Interviewer: The target is a carrier domain-containing protein from Alphaproteobacteria: MTQDNTEMYNQICEILKTHSKVDVKITPQTLIATDLAIDSVEMFDLVMEIEEQYDISFPLEEASDIDTVQSLVNIIERLTNV

The starting antibody Fv is: VH: QVQLQESGPGLVKPSETLSLTCTVSGFTSSFYRSHWVRQAPGKGLEWLGVINNKGNTEYNTPFTSRLTISVDTSKNQFSLKLSSVTAADTAVYYCARKEPFSPEHWGQGTLVTVSS VL: EIVLTQSPDFQSVTPKEKVTITCRASQSVLLSLHWYQQKPDQSPKLLIKHASQLESGIPSRFSGSGSGTDFTLTINSLEAEDAATYYCQQRLTYPWTFGQGTKLEIK

The two are predicted to dock like this:
Amino acid sequence: MTQDNTEMYNQICEILKTHSKVDVKITPQTLIATDLAIDSVEMFDLVMEIEEQYDISFPLEEASDIDTVQSLVNIIERLTNV
Amino acid sequence: QVQLQESGPGLVKPSETLSLTCTVSGFTSSFYRSHWVRQAPGKGLEWLGVINNKGNTEYNTPFTSRLTISVDTSKNQFSLKLSSVTAADTAVYYCARKEPFSPEHWGQGTLVTVSS
Amino acid sequence: EIVLTQSPDFQSVTPKEKVTITCRASQSVLLSLHWYQQKPDQSPKLLIKHASQLESGIPSRFSGSGSGTDFTLTINSLEAEDAATYYCQQRLTYPWTFGQGTKLEIK
Repeated sequence: MTQDNTEMYNQICEILKTHSKVDVKITPQTLIATDLAIDSVEMFDLVMEIEEQYDISFPLEEASDIDTVQSLVNIIERLTNV
Repeated sequence: QVQLQESGPGLVKPSETLSLTCTVSGFTSSFYRSHWVRQAPGKGLEWLGVINNKGNTEYNTPFTSRLTISVDTSKNQFSLKLSSVTAADTAVYYCARKEPFSPEHWGQGTLVTVSS
Repeated sequence: EIVLTQSPDFQSVTPKEKVTITCRASQSVLLSLHWYQQKPDQSPKLLIKHASQLESGIPSRFSGSGSGTDFTLTINSLEAEDAATYYCQQRLTYPWTFGQGTKLEIK
């Protein structure tokens, strides 16, 4: 994991904490929908916050690929490459 | 807090290259996206392009052959070069930047006049 | 490229009135439509993000609505300091584009 990936991971964890319905430790393998109890409505709000924070457009087809926290970080890193 | 300041010549001759630098102060994140936007006198806003912290760019279509945006992370600067300018390129040029967990910030704008 | 057409281009308004500005996109931008305020000799200031989300520090008299191709910025009780030019912006696809602007003046 590069230094940049570690910074983004920590930032994403901070965002996830504000959208999670439960107070659990977040790891790269944490399942966003099930382990953090983030339903489809909250997932939409999460994606919009990510778009705002990272100055990107998050395509709807990418949202269906969100699984673990690490998968979300990988998607965001790719999207921030303009 | 993040602050942006545009700098460069206010007068450029036709056919020459317009060159501006945006200096960013206030250090917060390794991830950022930096934009150039211009506004001709009495006209609307025109997005020119964006560059990320790694130097990857996107340019507005009419400018792809004339516009270069670059970043110097060691100096906290990003810059704009627009070649082969005409009077149509006379405008106020704004730099803007977005970092995670910070509001977007805009420079004050600098007027560049293209004239003989 | 996605073209944004605002209406009206200009409006002279009385304080305390409700003001409505529209933005129409040439193709769907989903919710990726944002509103800026620009006062004379100032840089643009973000008001509304993602069609309806009020930016921090912006007065609640401002609101936004719409999705897809048709969007509205509303000022529910106009104040004198709201005299400015308003721009919509789409951020769905590159190039990012602005509407042509709507200038509001106080009678």

Where do they meet?

Designer: Every structure and binding outcome here is computed rather than measured. The heavy chain covers the target's helical Glu7, Met8, Gln11 and Tyr54, the light chain lies near its Met48 and Glu52, and both reach its loop residue Asp55. Numbering is sequential along each chain. Binder residues are marked heavy or light; the rest are the target's.

Interviewer: Light Gln53, in CDR-L2, grazes Met48 and Glu52. Would light Q53K improve the binder?

Designer: Probably, yes, and this design becomes the reference for what follows. The lysine forms a salt bridge with Glu52, which also gains a hydrogen bond from light His50. Complementary charge likely explains the gain.

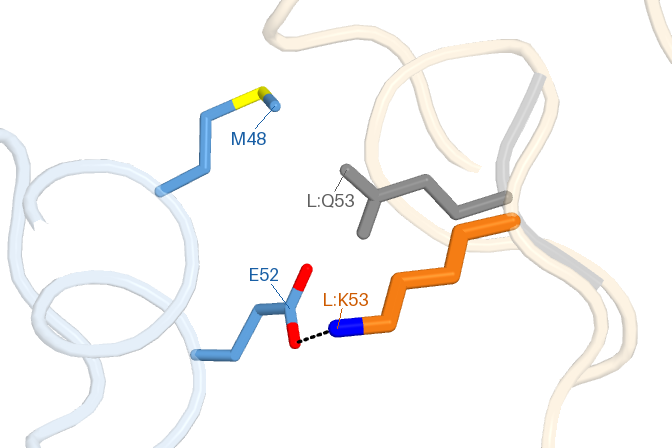
Light Q53K, with the old side chain gray, the new one orange, and target Met48 and Glu52 blue. Throughout, dashed lines are the polar contacts of just the one model drawn; only those that persist from model to model count as bonds in the text.

Interviewer: Heavy Asn56, in CDR-H2, rests against Asn81. Is heavy N56L stronger or weaker than the reference?

Designer: Neither, it is predicted to be on par, so the reference stays. Leucine makes the same contact, suggesting the amide is dispensable.

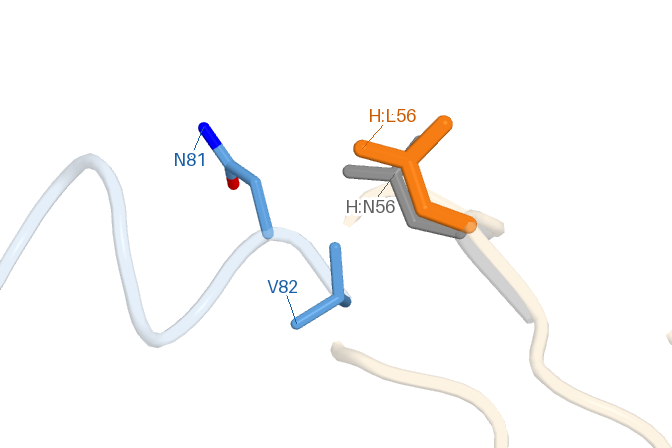
Heavy N56L beside target Asn81 and Val82.

Interviewer: Heavy Phe31, in CDR-H1, nestles among Asp4, Glu7, Met8 and Tyr54. Does heavy F31Y bind more or less avidly?

Designer: About equally, by prediction, so it isn't kept. Tyrosine trades packing against Asp4 for a hydrogen bond to its backbone and retains the other contacts. The shared ring probably does the work.

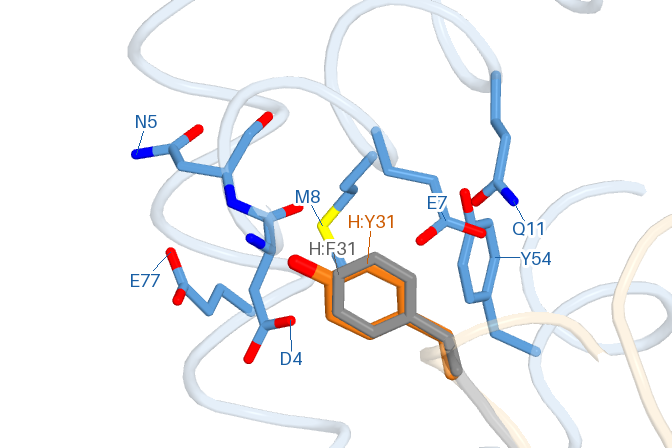
Heavy F31Y among target Asp4, Glu7, Met8 and Tyr54.

Interviewer: Heavy Arg33, in CDR-H1, salt-bridges Asp55, touches Ile56 and hydrogen-bonds to the backbones of Asp55 and Thr80. Would heavy R33N help?

Designer: Probably not; it looks worse. Asparagine still hydrogen-bonds to Asp55, but loses the salt bridge and the Ile56 and Thr80 contacts, presumably because it is short and neutral.

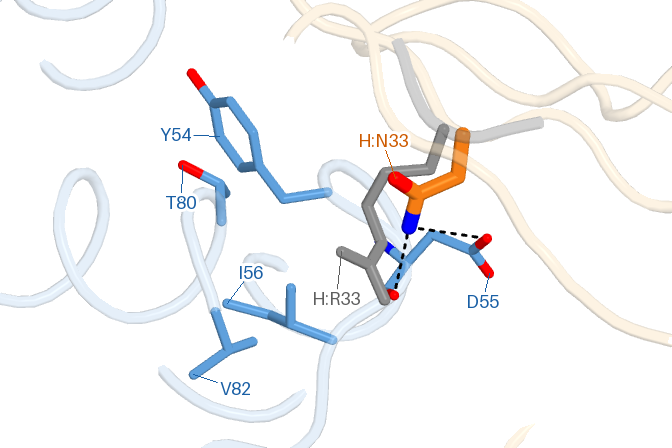
Heavy R33N with target Asp55, Ile56 and Thr80.

Interviewer: Consider heavy R33Y, heavy K54L and light L31W together. Besides that arginine, they replace heavy Lys54, which skims Asp4 and Asn81, and light Leu31, which contacts Phe44. Stronger or weaker?

Designer: Far weaker, in the prediction. The complex cannot be placed reliably, so there are no contacts to explain the drop, and no single mutation can be blamed.

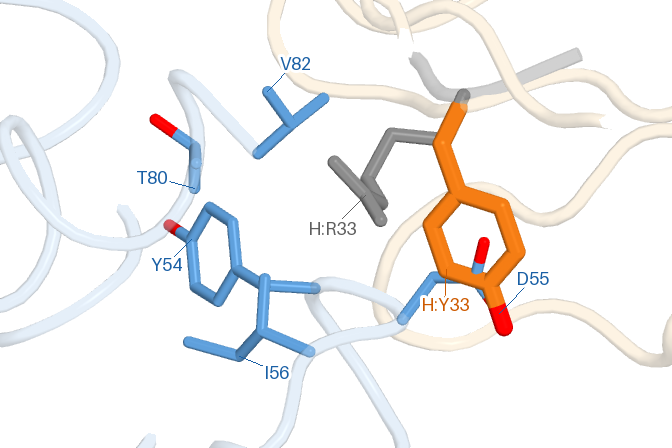
Heavy R33Y, laid onto the reference's pose, near target Asp55, Ile56 and Thr80.

Interviewer: Heavy Ser29 hydrogen-bonds to Glu7 and Gln11, and light Trp96, in CDR-L3, lies against Asp55. How avidly does a design with heavy S29K, heavy K54V and light W96Y bind?

Designer: About as avidly as the reference, as modelled, so none carries forward. Heavy Lys29 finds no lasting partner, heavy Val54 meets Gln3, and light Tyr96 hardly reaches Asp55. Light Arg91 gains a salt bridge to Asp55, perhaps offsetting the losses.

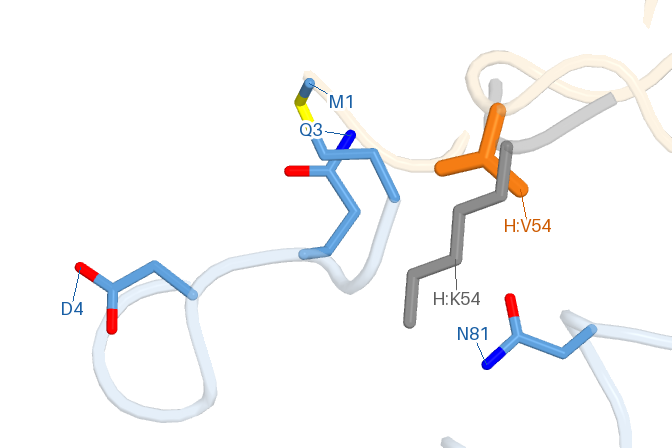
Heavy K54V near target Gln3, Asp4 and Asn81.

Interviewer: Heavy Pro100, in CDR-H3, sits against Gln11 and Tyr54. Would heavy P100N be an improvement?

Designer: Probably not; it looks far worse. Asparagine hydrogen-bonds to Gln11 and still touches Tyr54, but heavy Arg33 loses its packing and its bond to Thr80. A polar residue here may unsettle the surrounding fit.

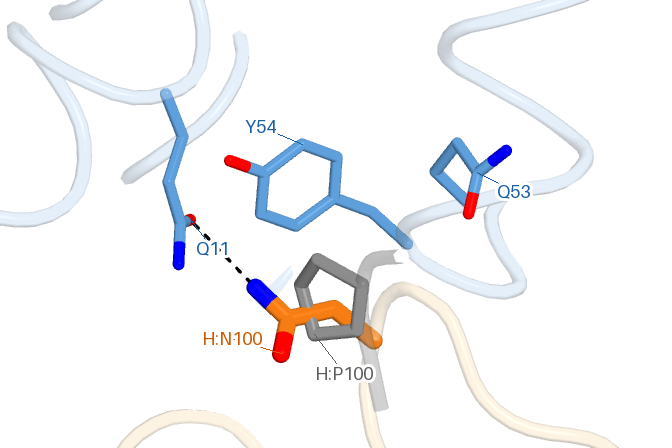
Heavy P100N with target Gln11, Gln53 and Tyr54.

Interviewer: Back to heavy Arg33, spanning Asp55, Ile56 and Thr80. Is heavy R33L stronger or weaker?

Designer: Much weaker, by prediction. Leucine merely rests on Asp55, heavy His35 loses its hydrogen bond there, and heavy Glu104 ends up near that same acid. Covering a carboxylate while removing its polar partners is probably costly.

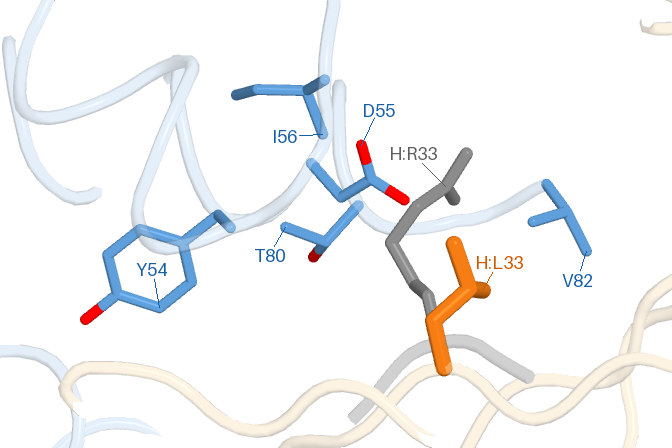
Heavy R33L facing target Asp55, Ile56 and Thr80.

Interviewer: Heavy Asn52 hydrogen-bonds to Asn81 and the Thr80 backbone. Combine heavy N52T with heavy S29Y and heavy P100V, both at positions touching Gln11. More avid or less?

Designer: About equal in the model, so the reference stands. Heavy Tyr29 and heavy Thr52 make only glancing contacts, while heavy Val100 fits against Gln11, Gln53 and Tyr54. A compact nonpolar residue seems an acceptable substitute for proline, at least in this combination.

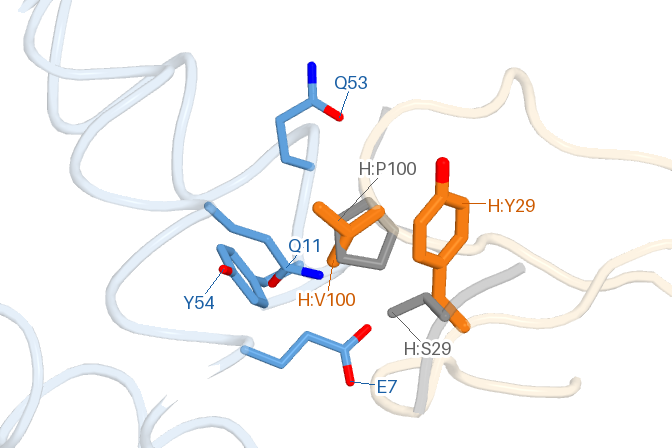
Heavy P100V and heavy S29Y with target Glu7, Gln11, Gln53 and Tyr54.

Interviewer: Heavy Tyr32, in CDR-H1, has no persistent contact with the target. Would heavy Y32P make the binder better?

Designer: Probably, yes, and it joins light Q53K in the reference. Proline makes no persistent contact either, so direct interactions don't explain it. Heavy Phe31 picks up Gln11 and light Leu31 picks up Met48, while some hydrogen bonds disappear. Proline may favor a useful loop shape.

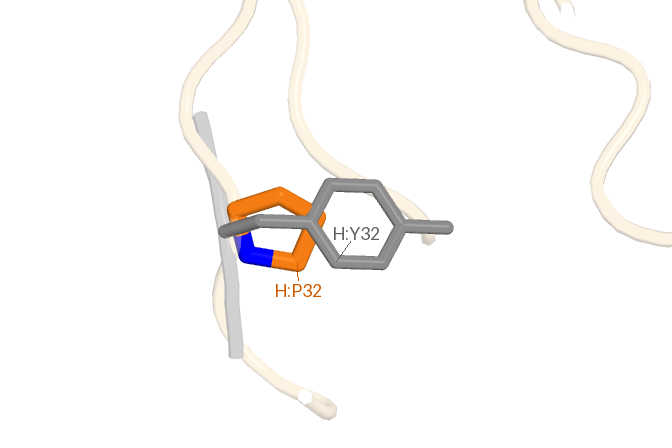
Heavy Y32P, with no target residue near enough to draw.

Interviewer: Light Trp96 still leans on Asp55. Is light W96F stronger or weaker than this new reference?

Designer: It is predicted to be weaker. Phenylalanine loses hold of the target, although light Arg91 gains a salt bridge to Asp55. The smaller ring, with no polar group, probably offers that acid little.

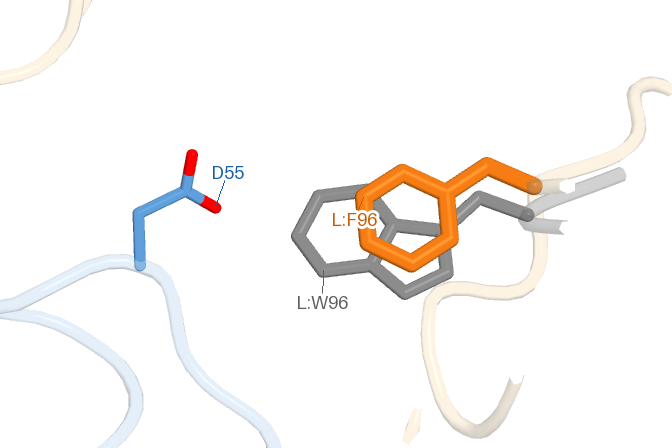
Light W96F beside target Asp55.

Interviewer: Heavy Phe31 now contacts Asp4, Glu7, Met8, Gln11 and Tyr54, heavy Glu58 has no regular target partner, and light Leu30 touches Leu60. Do heavy F31E, heavy E58H and light L30V together bind more or less avidly?

Designer: Far less avidly, as computed. Heavy Glu31 only brushes Met8 and Thr80, and light Val30 loses Leu60, though heavy His58 engages Val82. Replacing a ring with an acid near Asp4 and Glu7 is a plausible cause, but this design doesn't isolate it.

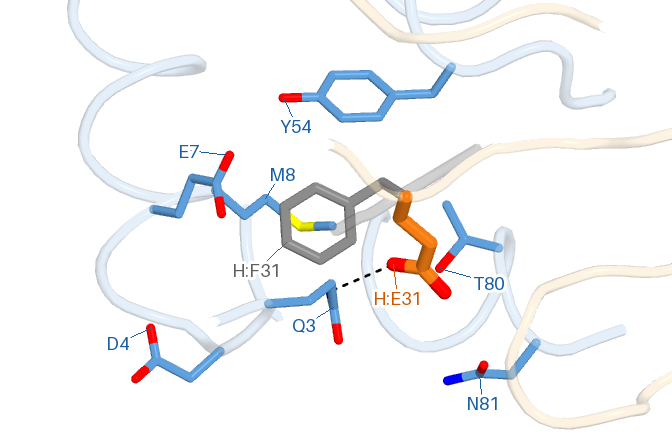
Heavy F31E among target Asp4, Glu7, Met8, Tyr54 and Thr80.

Interviewer: In this reference, heavy Arg33 holds only Asp55. Would heavy R33L help here?

Designer: Probably not; it again looks far worse. Leucine touches Asp55, heavy His35 loses its bond, and heavy Glu104 sits near the acid. A new salt bridge from light Arg91 apparently cannot compensate.

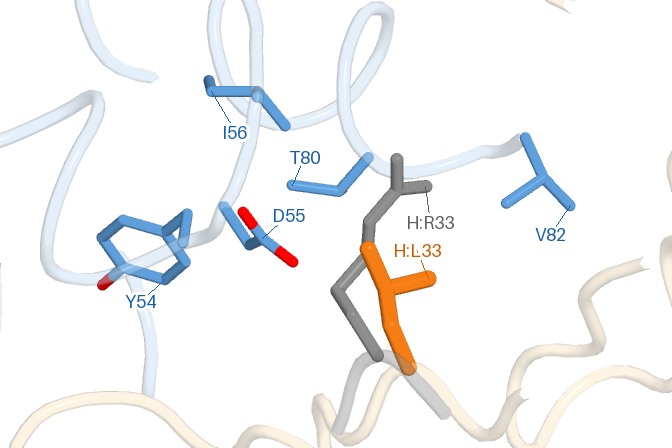
Heavy R33L with target Tyr54, Asp55 and Ile56.

Interviewer: Heavy Glu58, in CDR-H2, has no stable hold on the target. Is heavy E58D stronger or weaker?

Designer: Neither, by prediction, so glutamate stays. Aspartate is equally unengaged, and shortening an unused acid probably changes little.

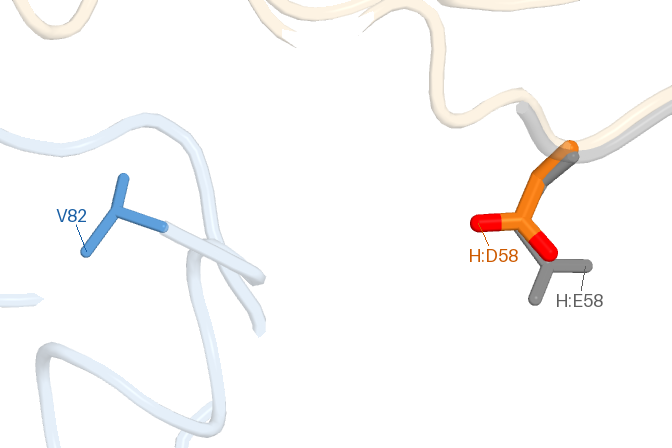
Heavy E58D near target Val82.

Interviewer: Light Lys53 lies against Glu52 and salt-bridges it. Does light K53R bind more or less avidly?

Designer: It is expected to bind about equally, so lysine stays. Arginine keeps the bridge and adds contact with Met48, suggesting that the positive charge is what counts.

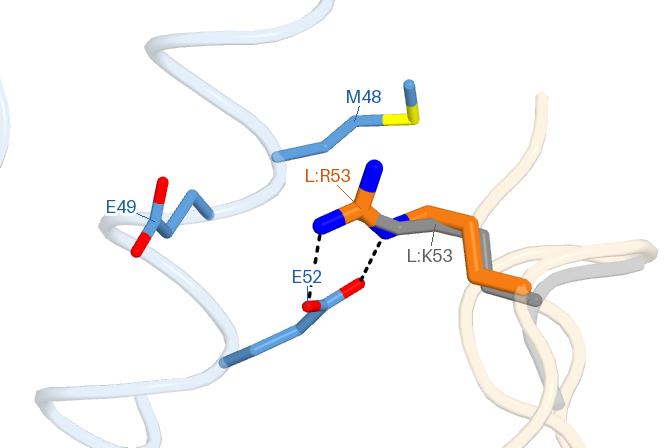
Light K53R with target Met48, Glu49 and Glu52.

Interviewer: Heavy Phe101, in CDR-H3, presses against Gln11, Ile15 and Gln53, and its backbone hydrogen-bonds to Gln53. Would heavy F101G improve matters?

Designer: Probably not; it looks far worse. The backbone bond survives, but the ring's packing vanishes and heavy Pro100 loses Gln11. Glycine likely leaves a gap and loosens the loop.

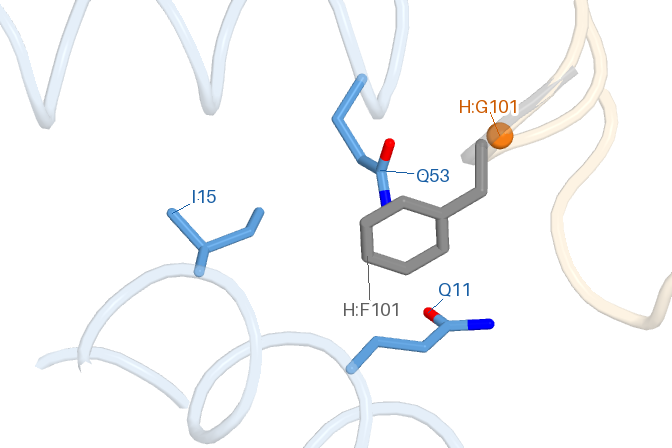
Heavy F101G beside target Gln11, Ile15 and Gln53.

Interviewer: Take heavy E58A, light L92Y and light W96R. Heavy Glu58 is unengaged, light Leu92 bonds to Ser57 through its own backbone, and light Trp96 rests on Asp55. Stronger or weaker?

Designer: Stronger, by prediction, and it becomes the reference. Light Arg96 salt-bridges Asp55 and bonds to its backbone, light Tyr92 keeps the Ser57 bond, and heavy Ala58 stays unengaged. Heavy Arg33 gives up its salt bridge but gains bonds to the Thr80 and Val82 backbones. The new charge pairing may be responsible, though no mutation is tested alone.

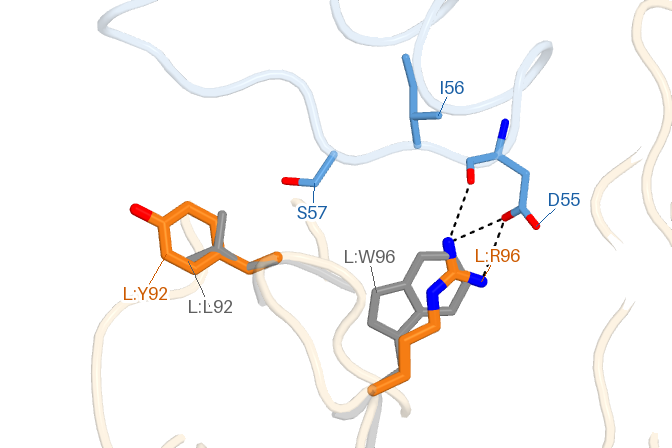
Light W96R and light L92Y with target Asp55, Ile56 and Ser57.

Interviewer: Which design ranks best overall?

Designer: That one, carrying heavy Y32P and E58A with light Q53K, L92Y and W96R. It is predicted to be far better than the start, with a confidently modelled interface. Its sequence is: VH: QVQLQESGPGLVKPSETLSLTCTVSGFTSSFPRSHWVRQAPGKGLEWLGVINNKGNTAYNTPFTSRLTISVDTSKNQFSLKLSSVTAADTAVYYCARKEPFSPEHWGQGTLVTVSS VL: EIVLTQSPDFQSVTPKEKVTITCRASQSVLLSLHWYQQKPDQSPKLLIKHASKLESGIPSRFSGSGSGTDFTLTINSLEAEDAATYYCQQRYTYPRTFGQGTKLEIK

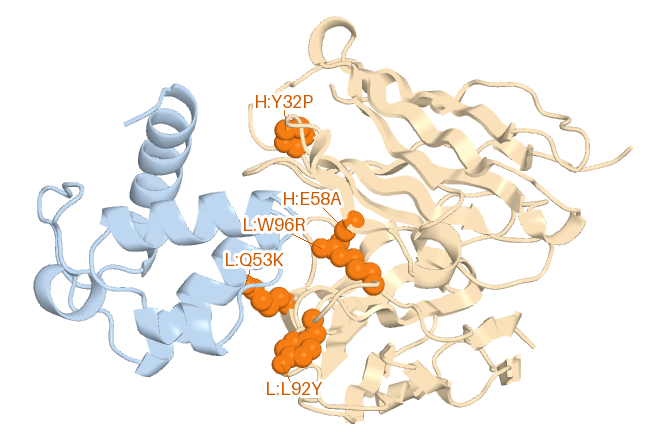
The whole final complex, with the target pale blue, the binder pale orange and side chains that differ from the start as orange spheres.

Interviewer: What does this target want from a binder?

Designer: The predictions favor positive and polar partners for its acids. That means lysine or arginine at light 53, alongside light Lys49, for Glu52. Around Asp55 it means heavy Arg33 and heavy His35, joined in the best design by light Arg91 and light Arg96.

Against the helices, they favor an aromatic ring at heavy 31, a compact nonpolar residue at heavy 100 and phenylalanine at heavy 101, with proline at heavy 32 perhaps shaping its loop. Heavy 29, 56 and 58 look more tolerant.

They argue against neutral replacements for heavy Arg33, asparagine at heavy 100, glycine at heavy 101, phenylalanine at light 96 and, less certainly, an acid at heavy 31.